The starting design is an antibody Fv that sits against a largely helical face of a DUF910 family protein from Bacillota, gripping it with loops from both variable domains. Every structure and outcome described here is a computer prediction, based on how a model rates the interface, and none is a measurement.

Target sequence: MTYFELQQLLKQYHTFIYTGDKCGDLDLIQTEIKELYQLGLIDEKIYRDANITIMQERRIEKLKRTQ

Starting design: VH: QVQLVQSGAEVKKPGASVKVSCKASGYTFTDYFIHWVRQAPGQGLEWMGYINSLTGRTSYHQNFKDRVTMTRDTSISTAYMELSRLRSDDTAVYYCARDSMEFESSLSLDIWGQGTTVTVSS VL: DIVMSQSPSSLSASVGDRVTITCKSSQSLGGEGTLEYPLAWYQQKPGKSPKLLIYWADSLESGVPDRFSGSGSGTDFTLTISSLQPEDFATYYCQQHYDGRTFGQGTKLEIK

This is the structural model for those sequences.
Amino acid sequence: MTYFELQQLLKQYHTFIYTGDKCGDLDLIQTEIKELYQLGLIDEKIYRDANITIMQERRIEKLKRTQ
Amino acid sequence: QVQLVQSGAEVKKPGASVKVSCKASGYTFTDYFIHWVRQAPGQGLEWMGYINSLTGRTSYHQNFKDRVTMTRDTSISTAYMELSRLRSDDTAVYYCARDSMEFESSLSLDIWGQGTTVTVSS
Amino acid sequence: DIVMSQSPSSLSASVGDRVTITCKSSQSLGGEGTLEYPLAWYQQKPGKSPKLLIYWADSLESGVPDRFSGSGSGTDFTLTISSLQPEDFATYYCQQHYDGRTFGQGTKLEIK
Repeated sequence: MTYFELQQLLKQYHTFIYTGDKCGDLDLIQTEIKELYQLGLIDEKIYRDANITIMQERRIEKLKRTQ
Repeated sequence: QVQLVQSGAEVKKPGASVKVSCKASGYTFTDYFIHWVRQAPGQGLEWMGYINSLTGRTSYHQNFKDRVTMTRDTSISTAYMELSRLRSDDTAVYYCARDSMEFESSLSLDIWGQGTTVTVSS
Repeated sequence: DIVMSQSPSSLSASVGDRVTITCKSSQSLGGEGTLEYPLAWYQQKPGKSPKLLIYWADSLESGVPDRFSGSGSGTDFTLTISSLQPEDFATYYCQQHYDGRTFGQGTKLEIK
């Protein structure tokens, strides 16, 4: 799952997250994805793929801030 | 302070059922799923399934789906695993474990109960 | 199920040795361009419950000594102990959570 696909998934549930802080956005996205999974609105495969995307985006952002 | 405490050892005959409890403390029980994993004597770890502590929904491994029932009681922060139609090869230590919903260790089993020994013998 | 094959099944080593344990999955644990693999490593001492060491293939769990490290991608993953300590003699399990959950058969690490 790409980051764009993750954003489209959240839009499908009427959620749009953009605060101007990428790490803050990723924290909010993860909170929403966790809630959707706990409520059974997304399955485990989608939840796992979303977490992979979030982790990868967080790692990329961390590297940018150290360079 | 975060812990899972399991019920005591059980001795059963073939054909019986066993129900193991797993009481959570030190965290919000409904925020995390509970998994069950067993280990036969001298053997490795075998994943049995999980329960969503919030909704009560379950997911069982194919090998157990016709004999296992996982439930929970949110009022006492306790998960249960019941295995029916026991046979001698069900002799094992049964663990409950918390699925980490923490961002950093998500989907890993970060907290484990002490284990419950179930012995099935005629 | 995704089968997880660990190698070796057992090994003997001395305190201070560098130890490498491998885990191979029957299928890739991610698609092209995957950087985060859903694979964990657990340590289990005799008579004790398992303890999480490594998550997402290479991330160290809080409180785990930094002599433990994980690496790998696709189907091939490793756990490395850089300088073996007396408390590290245990059985080690990998576990995938890409599709269902399966553990490797374990690697028993014994004192030489």

Antibody residues carry the prefix H: or L: for the heavy or light chain and are numbered sequentially along each; target residues have no prefix. In CDR-H3, H:Met101 lies against Lys34, Tyr37, Gln38 and Tyr47, with H:Phe103 and H:Leu107 covering more of the helices. The other heavy-chain loops hydrogen-bond to Gln38, Gly40 and Glu44. The light chain covers Ile52, Met55 and Gln56 and forms salt bridges with Glu44 and Arg59. Each trial is compared with the parent, the best design up to that point, which at first is this one.

The first trial swaps H:serine 106 to tyrosine, H:leucine 107 to methionine and L:glutamate 36 to arginine. The serine grazes Tyr47 and Asn51, and the leucine rests on Tyr47 and Arg48. The glutamate lies against Met55 and Gln56 and pairs with Arg59. The modelled interaction gets much weaker, and no reliable pose emerges. An arginine facing Arg59 would replace attraction with repulsion, although the heavy-chain swaps may share the blame.

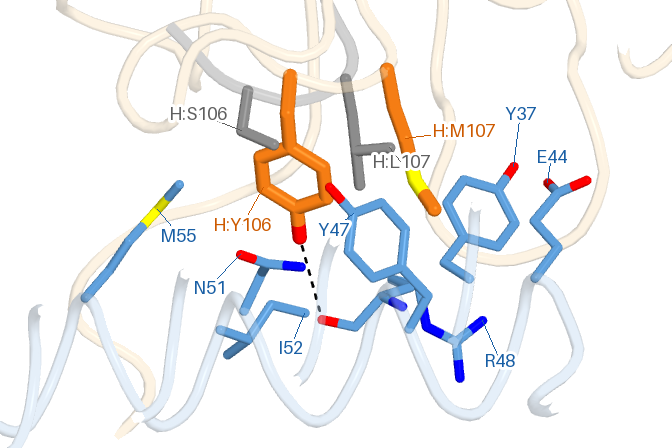
H:serine 106 to tyrosine and H:leucine 107 to methionine near Tyr47, Arg48 and Asn51, with old side chains in gray, new ones in orange and target residues in blue. In every panel, a dashed line is a polar contact in that particular model; the text counts only contacts that most of the models share.

The second trial takes H:threonine 55 to isoleucine, and H:methionine 101, H:phenylalanine 103 and L:aspartate 58 each to serine. The threonine only brushes Gln38 and Leu39, whereas the methionine and phenylalanine pack broadly on the helices and the aspartate pairs with Arg59. By the model, this variant is less likely to bind. Its placement is uncertain, but serine is probably too small to replace the lost packing and cannot form the salt bridge.

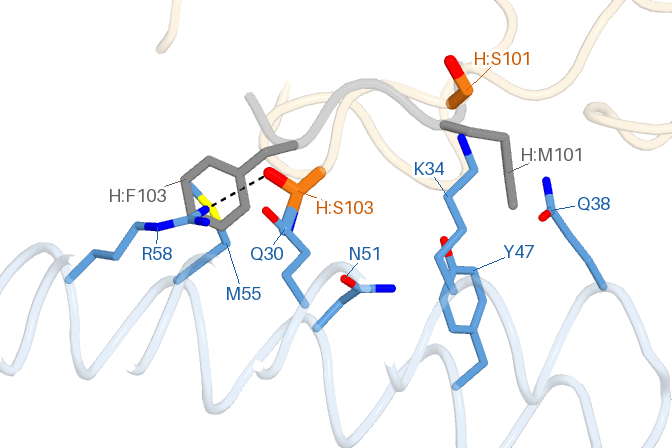
H:phenylalanine 103 and H:methionine 101, each to serine, near Gln30, Lys34, Tyr47 and Met55.

The third trial makes the swap of H:phenylalanine 103 to serine alone, removing a ring that touches Gln30, Ile54, Met55 and Arg58. The modelled interaction weakens. There is no dependable pose to inspect, but the loss belongs to this position, and it suggests that the nonpolar surface of Ile54 and Met55 needs more cover than a small polar group provides.

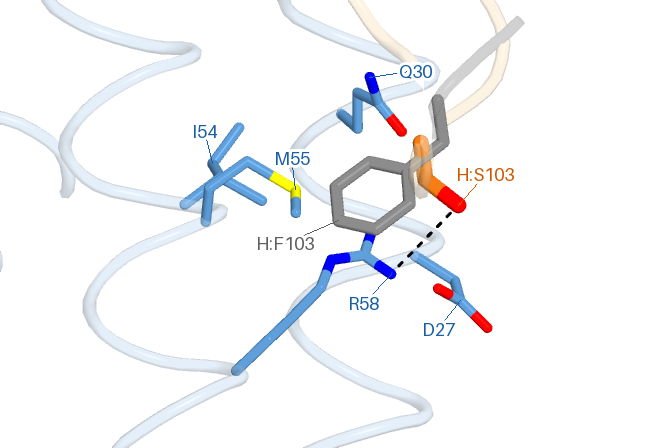
H:phenylalanine 103 to serine beside Gln30, Ile54, Met55 and Arg58.

Next comes H:phenylalanine 33 to methionine, at a CDR-H1 position that leans on Tyr37. The predicted interaction is essentially unchanged, and the parent is kept. Methionine also rests on Tyr37, so a flexible nonpolar chain can apparently stand in for the ring.

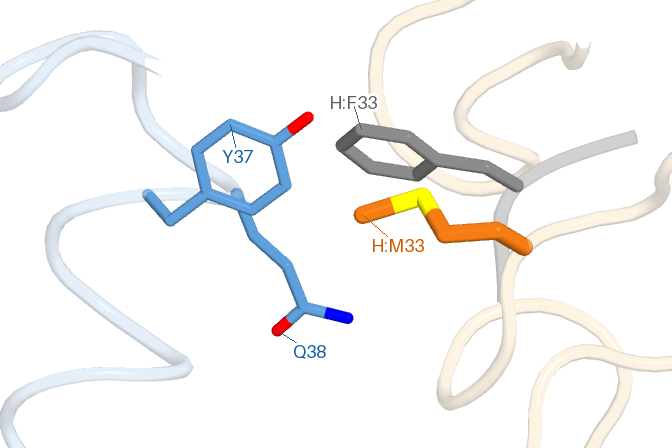
H:phenylalanine 33 to methionine beside Tyr37 and Gln38.

In CDR-L3, the fifth trial swaps L:histidine 97 to tryptophan, L:glycine 100 to asparagine and L:arginine 101 to tyrosine. The histidine just reaches Arg48, the glycine has no consistent contact, and the arginine forms a salt bridge with Glu44. Binding becomes less likely by the model, which cannot place the variant with confidence. Losing the charge pair is a plausible cause, though it is not tested alone.

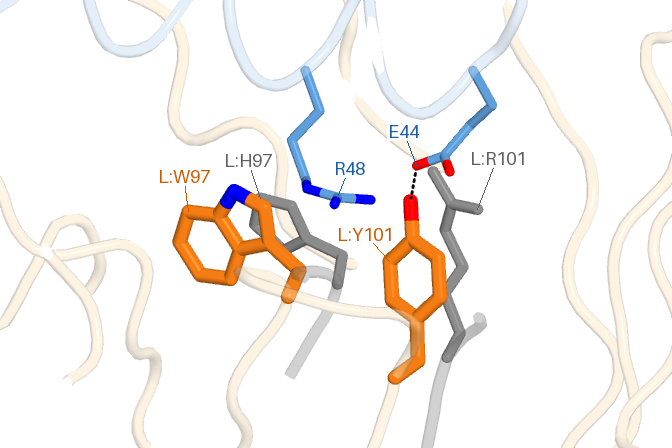
L:arginine 101 to tyrosine and L:histidine 97 to tryptophan near Glu44 and Arg48.

The sixth trial combines H:phenylalanine 103 to serine with L:glycine 33 to aspartate, L:leucine 35 to glutamate and L:glutamate 36 to aspartate. All three CDR-L1 residues meet Gln56, the glycine faintly and the others through packing and backbone hydrogen bonds. The result is a weaker modelled interaction with no trustworthy pose. Because H:Ser103 does similar harm alone, little can be inferred about the more acidic loop.

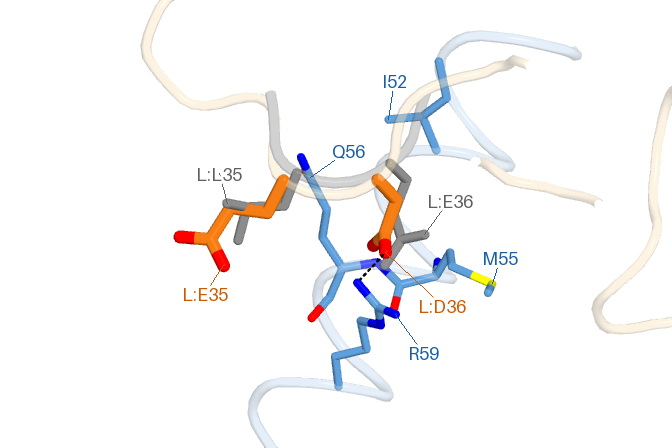
L:glutamate 36 to aspartate and L:leucine 35 to glutamate near Met55, Gln56 and Arg59.

The seventh trial swaps H:phenylalanine 33 to glutamine, H:methionine 101 to tyrosine, L:tryptophan 56 to valine and L:aspartate 99 to glutamine. Both heavy-chain residues touch Tyr37, the tryptophan covers Ile52 and Met55, and the aspartate skims Arg48. The model finds this variant far less likely to bind and gives it no firm position. Valine may leave the nonpolar patch under the tryptophan exposed, but the surroundings of Tyr37 change at the same time.

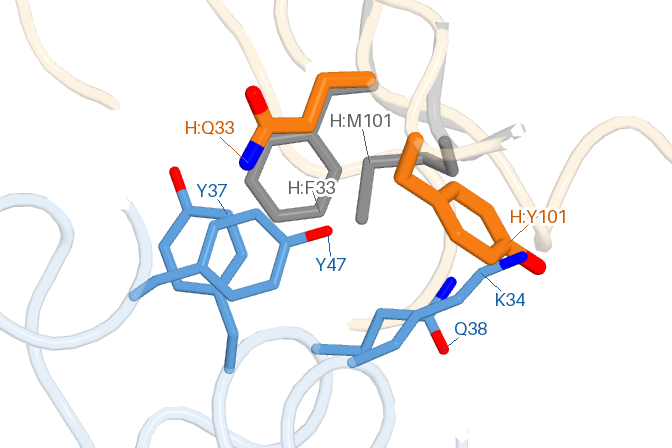
H:methionine 101 to tyrosine and H:phenylalanine 33 to glutamine, overlaid on the parent's pose, near Lys34, Tyr37, Gln38 and Tyr47.

In the eighth trial, H:methionine 101 to tyrosine comes with H:phenylalanine 33 to isoleucine and L:threonine 34 to serine. These alter the same pair on Tyr37, along with a residue in marginal contact with Gln56. The modelled interaction is much weaker and the pose unresolved. As the light-chain swap is mild, the heavy-chain pair is the likelier cause.

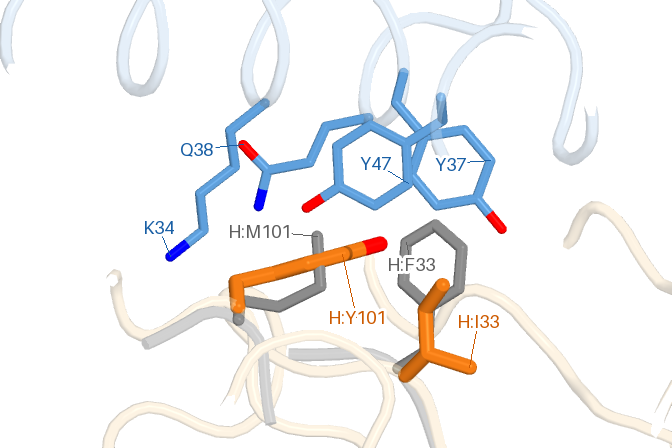
H:methionine 101 to tyrosine and H:phenylalanine 33 to isoleucine near Lys34, Tyr37, Gln38 and Tyr47.

The ninth trial swaps only L:glutamate 36 to leucine, replacing the residue that lies on Met55 and Gln56 and pairs with Arg59. Predicted binding stays about level, so the swap is not carried forward. Leucine packs against Ile52, Met55, Gln56 and Arg59. The salt bridge and the backbone hydrogen bond to Gln56 disappear, as does the bond from H:Tyr50 to Glu44. Added nonpolar contact seems roughly to repay the lost polar interactions.

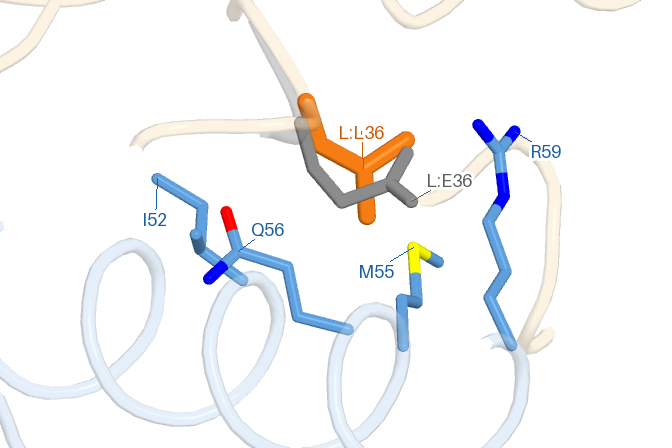
L:glutamate 36 to leucine among Ile52, Met55, Gln56 and Arg59.

The tenth trial takes H:methionine 101 to tryptophan, H:glutamate 104 to methionine and L:leucine 35 to tyrosine. In the parent, the methionine spans Lys34, Tyr37, Gln38 and Tyr47, the glutamate hardly reaches Met55, and the leucine rests on Gln56. The model sees little difference, and the parent stands. Tryptophan packs only on Lys34, the new methionine meets Met55 and Arg58, and tyrosine preserves the Gln56 contacts. Elsewhere H:Thr30 and L:Tyr98 gain contacts while H:Phe103 and H:Leu107 lose some, so gains and losses may cancel.

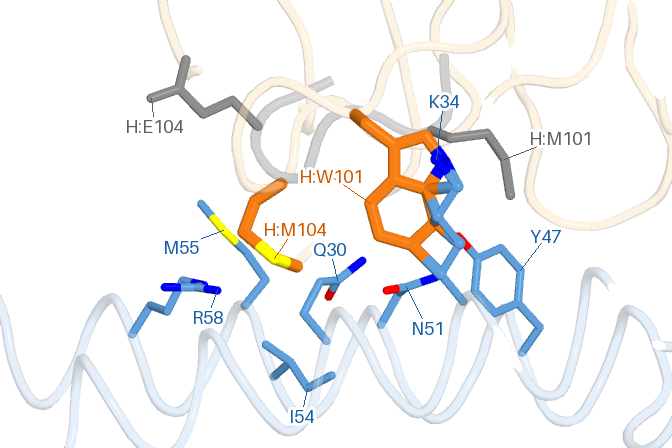
H:methionine 101 to tryptophan and H:glutamate 104 to methionine near Lys34, Met55 and Arg58.

The eleventh trial swaps H:aspartate 31 to histidine, H:leucine 107 to tryptophan and L:aspartate 99 to tryptophan. H:Asp31 bonds to Gln38 through its backbone, the leucine sits on Tyr47 and Arg48, and L:Asp99 lightly touches Arg48. The modelled interaction weakens sharply, leaving no credible pose. Two bulky rings near Arg48 could crowd the interface, although that remains conjecture.

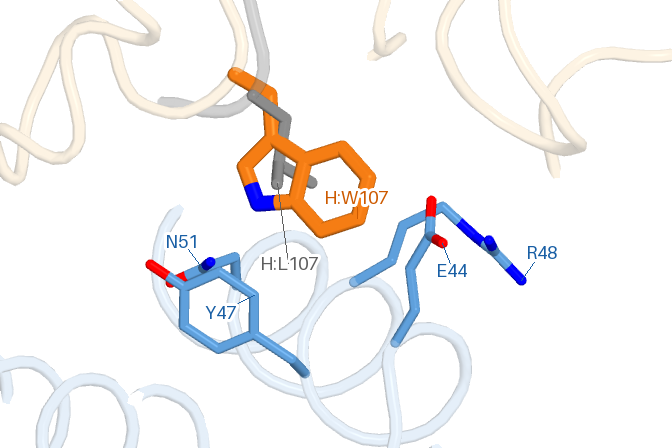
H:leucine 107 to tryptophan beside Glu44, Tyr47, Arg48 and Asn51.

The twelfth trial brings together H:phenylalanine 33 to valine, H:methionine 101 to tyrosine, L:proline 38 to aspartate and L:serine 59 to tryptophan. Besides the pair on Tyr37, this replaces a proline that grazes Arg48 and Ile52 and a serine with no lasting contact. By the model, binding is much less likely, and the pose is again uncertain. Every variant with H:Tyr101 fares badly, but each also loses the ring at H:33, so the effects cannot be separated. Bulk at H:101 is unlikely to be the whole explanation, since tryptophan is tolerated in the tenth trial.

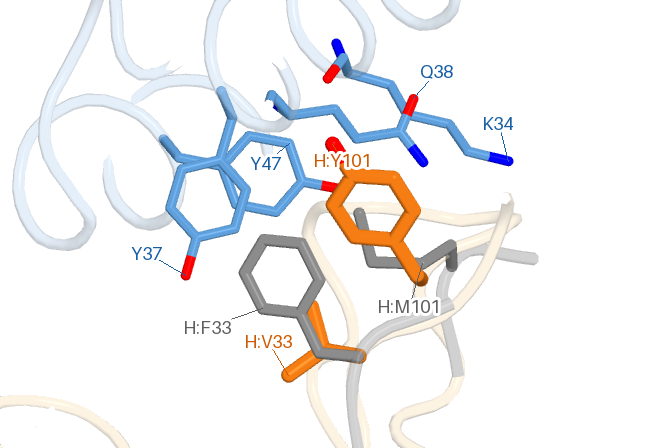
H:methionine 101 to tyrosine and H:phenylalanine 33 to valine, overlaid on the parent's pose, near Lys34, Tyr37, Gln38 and Tyr47.

The thirteenth trial swaps L:glutamate 36 to tyrosine, again replacing the partner of Arg59 that lies over Met55 and Gln56. The modelled interaction gets much stronger, and this variant becomes the parent. Tyrosine packs against Ile52, Met55 and Gln56, without the former salt bridge or backbone hydrogen bond. Contacts also shift elsewhere: H:Leu107 reaches Tyr37 and Glu44 and L:Trp56 reaches Arg48, while H:Met101 leaves Tyr47, H:Phe103 leaves Arg58 and H:Tyr50 loses its bond to Glu44. Leucine touches the same patch without benefit, so the advantage probably lies in the broad, flat ring or the reseating that accompanies it, more than in nonpolar character alone.

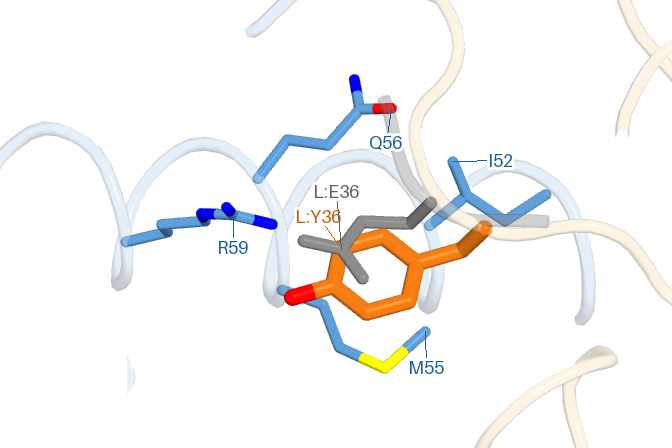
L:glutamate 36 to tyrosine among Ile52, Met55, Gln56 and Arg59.

The fourteenth trial swaps L:histidine 97 to glutamate, at a residue whose backbone hydrogen-bonds to Arg48 in the new parent. The variant is far less likely to bind, by the model, and is set aside. The backbone bond survives, but glutamate forms no salt bridge with Arg48. In the heavy chain, contacts with Lys34, Gln38 and Leu39 are lost and others with Glu44 and Tyr47 appear. These changes do not clearly explain so large a drop.

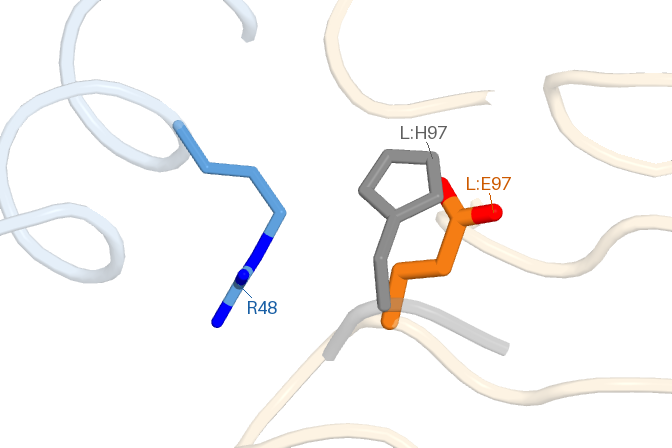
L:histidine 97 to glutamate beside Arg48.

The fifteenth trial takes H:aspartate 99 to glutamate, L:threonine 34 to glutamine and L:leucine 35 to tyrosine. The aspartate sits near the like-charged Glu44, the threonine brushes Gln56, and the leucine lies on Gln56 and Arg59. The modelled interaction strengthens, and all three swaps pass into the parent. H:Glu99 remains near Glu44 but now packs against Tyr37 and hydrogen-bonds to it. L:Gln34 meets Ile52, while L:Tyr35 rests on Arg59 and keeps the backbone bond to Gln56. The longer side chains may reach surface that the shorter ones miss, though no single swap can be credited.

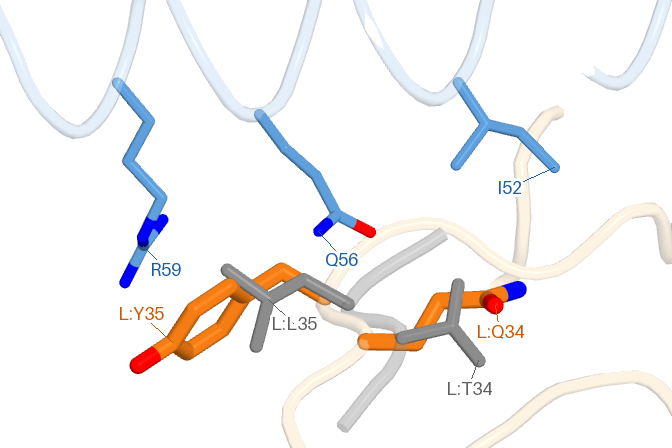
L:leucine 35 to tyrosine and L:threonine 34 to glutamine near Ile52, Gln56 and Arg59.

The sixteenth trial swaps H:phenylalanine 33 to tyrosine, H:threonine 55 to valine and H:arginine 57 to glutamine, and returns L:glutamine 34 to threonine. The phenylalanine covers Tyr37 and Gln38, H:Thr55 and H:Arg57 skim the stretch from Gln38 to Gly40, and L:Gln34 touches Ile52. The model makes this variant more likely to bind, and the swaps are kept. H:Tyr33 stays on Tyr37 and hydrogen-bonds to its backbone, and H:Gln57 does likewise with Gly40. H:Val55 and L:Thr34 make only glancing contact, and L:Tyr35 loses its bond to Gln56. The new bonds to the target's backbone plausibly outweigh the light-chain losses, although neither is isolated.

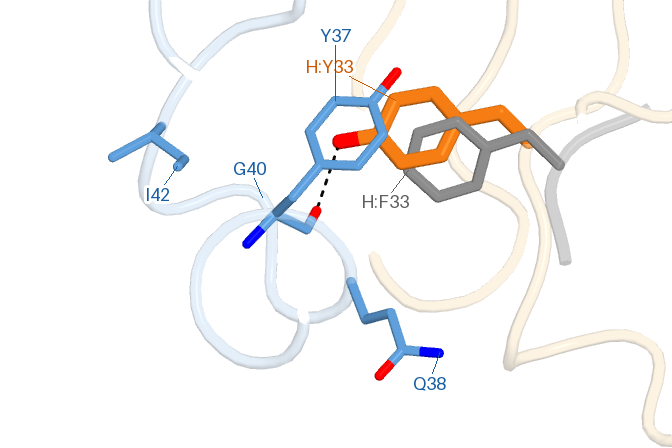
H:phenylalanine 33 to tyrosine near Tyr37, Gln38, Gly40 and Ile42.

This variant is the best of the series, with a confidently modelled interface and a much stronger predicted interaction than the start. It differs from the starting design by H:Tyr33, H:Val55, H:Gln57, H:Glu99, L:Tyr35 and L:Tyr36.

Final design: VH: QVQLVQSGAEVKKPGASVKVSCKASGYTFTDYYIHWVRQAPGQGLEWMGYINSLVGQTSYHQNFKDRVTMTRDTSISTAYMELSRLRSDDTAVYYCARESMEFESSLSLDIWGQGTTVTVSS VL: DIVMSQSPSSLSASVGDRVTITCKSSQSLGGEGTYYYPLAWYQQKPGKSPKLLIYWADSLESGVPDRFSGSGSGTDFTLTISSLQPEDFATYYCQQHYDGRTFGQGTKLEIK

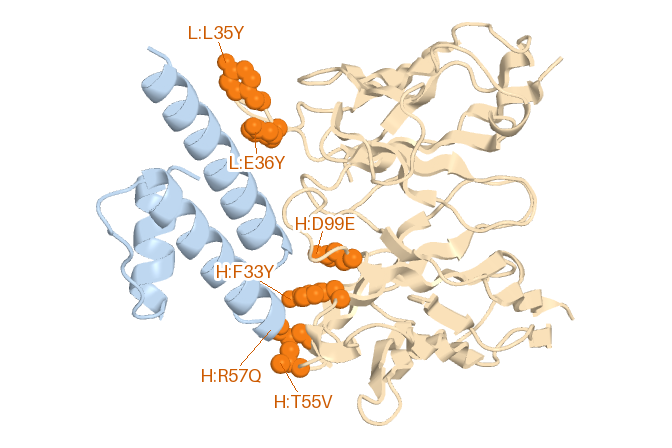
The whole final complex, with the target in pale blue, the binder in pale orange and side chains that differ from the start as orange spheres.

Against this target, the predictions favor aromatic cover for the helical surface around Ile52, Ile54, Met55 and Gln56. The clearest evidence is for tyrosine at L:36, which outperforms both glutamate and leucine, and for phenylalanine over serine at H:103, with L:Trp56 covering the same region. Around Tyr37 and Gly40, they favor side chains that both pack and hydrogen-bond, namely H:Tyr33, H:Gln57 and H:Glu99, although the support comes from combined swaps. The best design also retains H:Met101 on Tyr37, a medium-sized nonpolar residue at H:107 against Tyr47 and Arg48, and a positive charge at L:101 opposite Glu44.

The predictions argue directly against serine at H:103 and glutamate at L:97. Less certainly, they disfavor arginine at L:36, added bulky rings near Arg48, and tyrosine at H:101 together with a nonaromatic residue at H:33. A nearby target arginine is not reason enough to choose an acidic side chain, since at both L:36 and L:97 the model prefers a ring.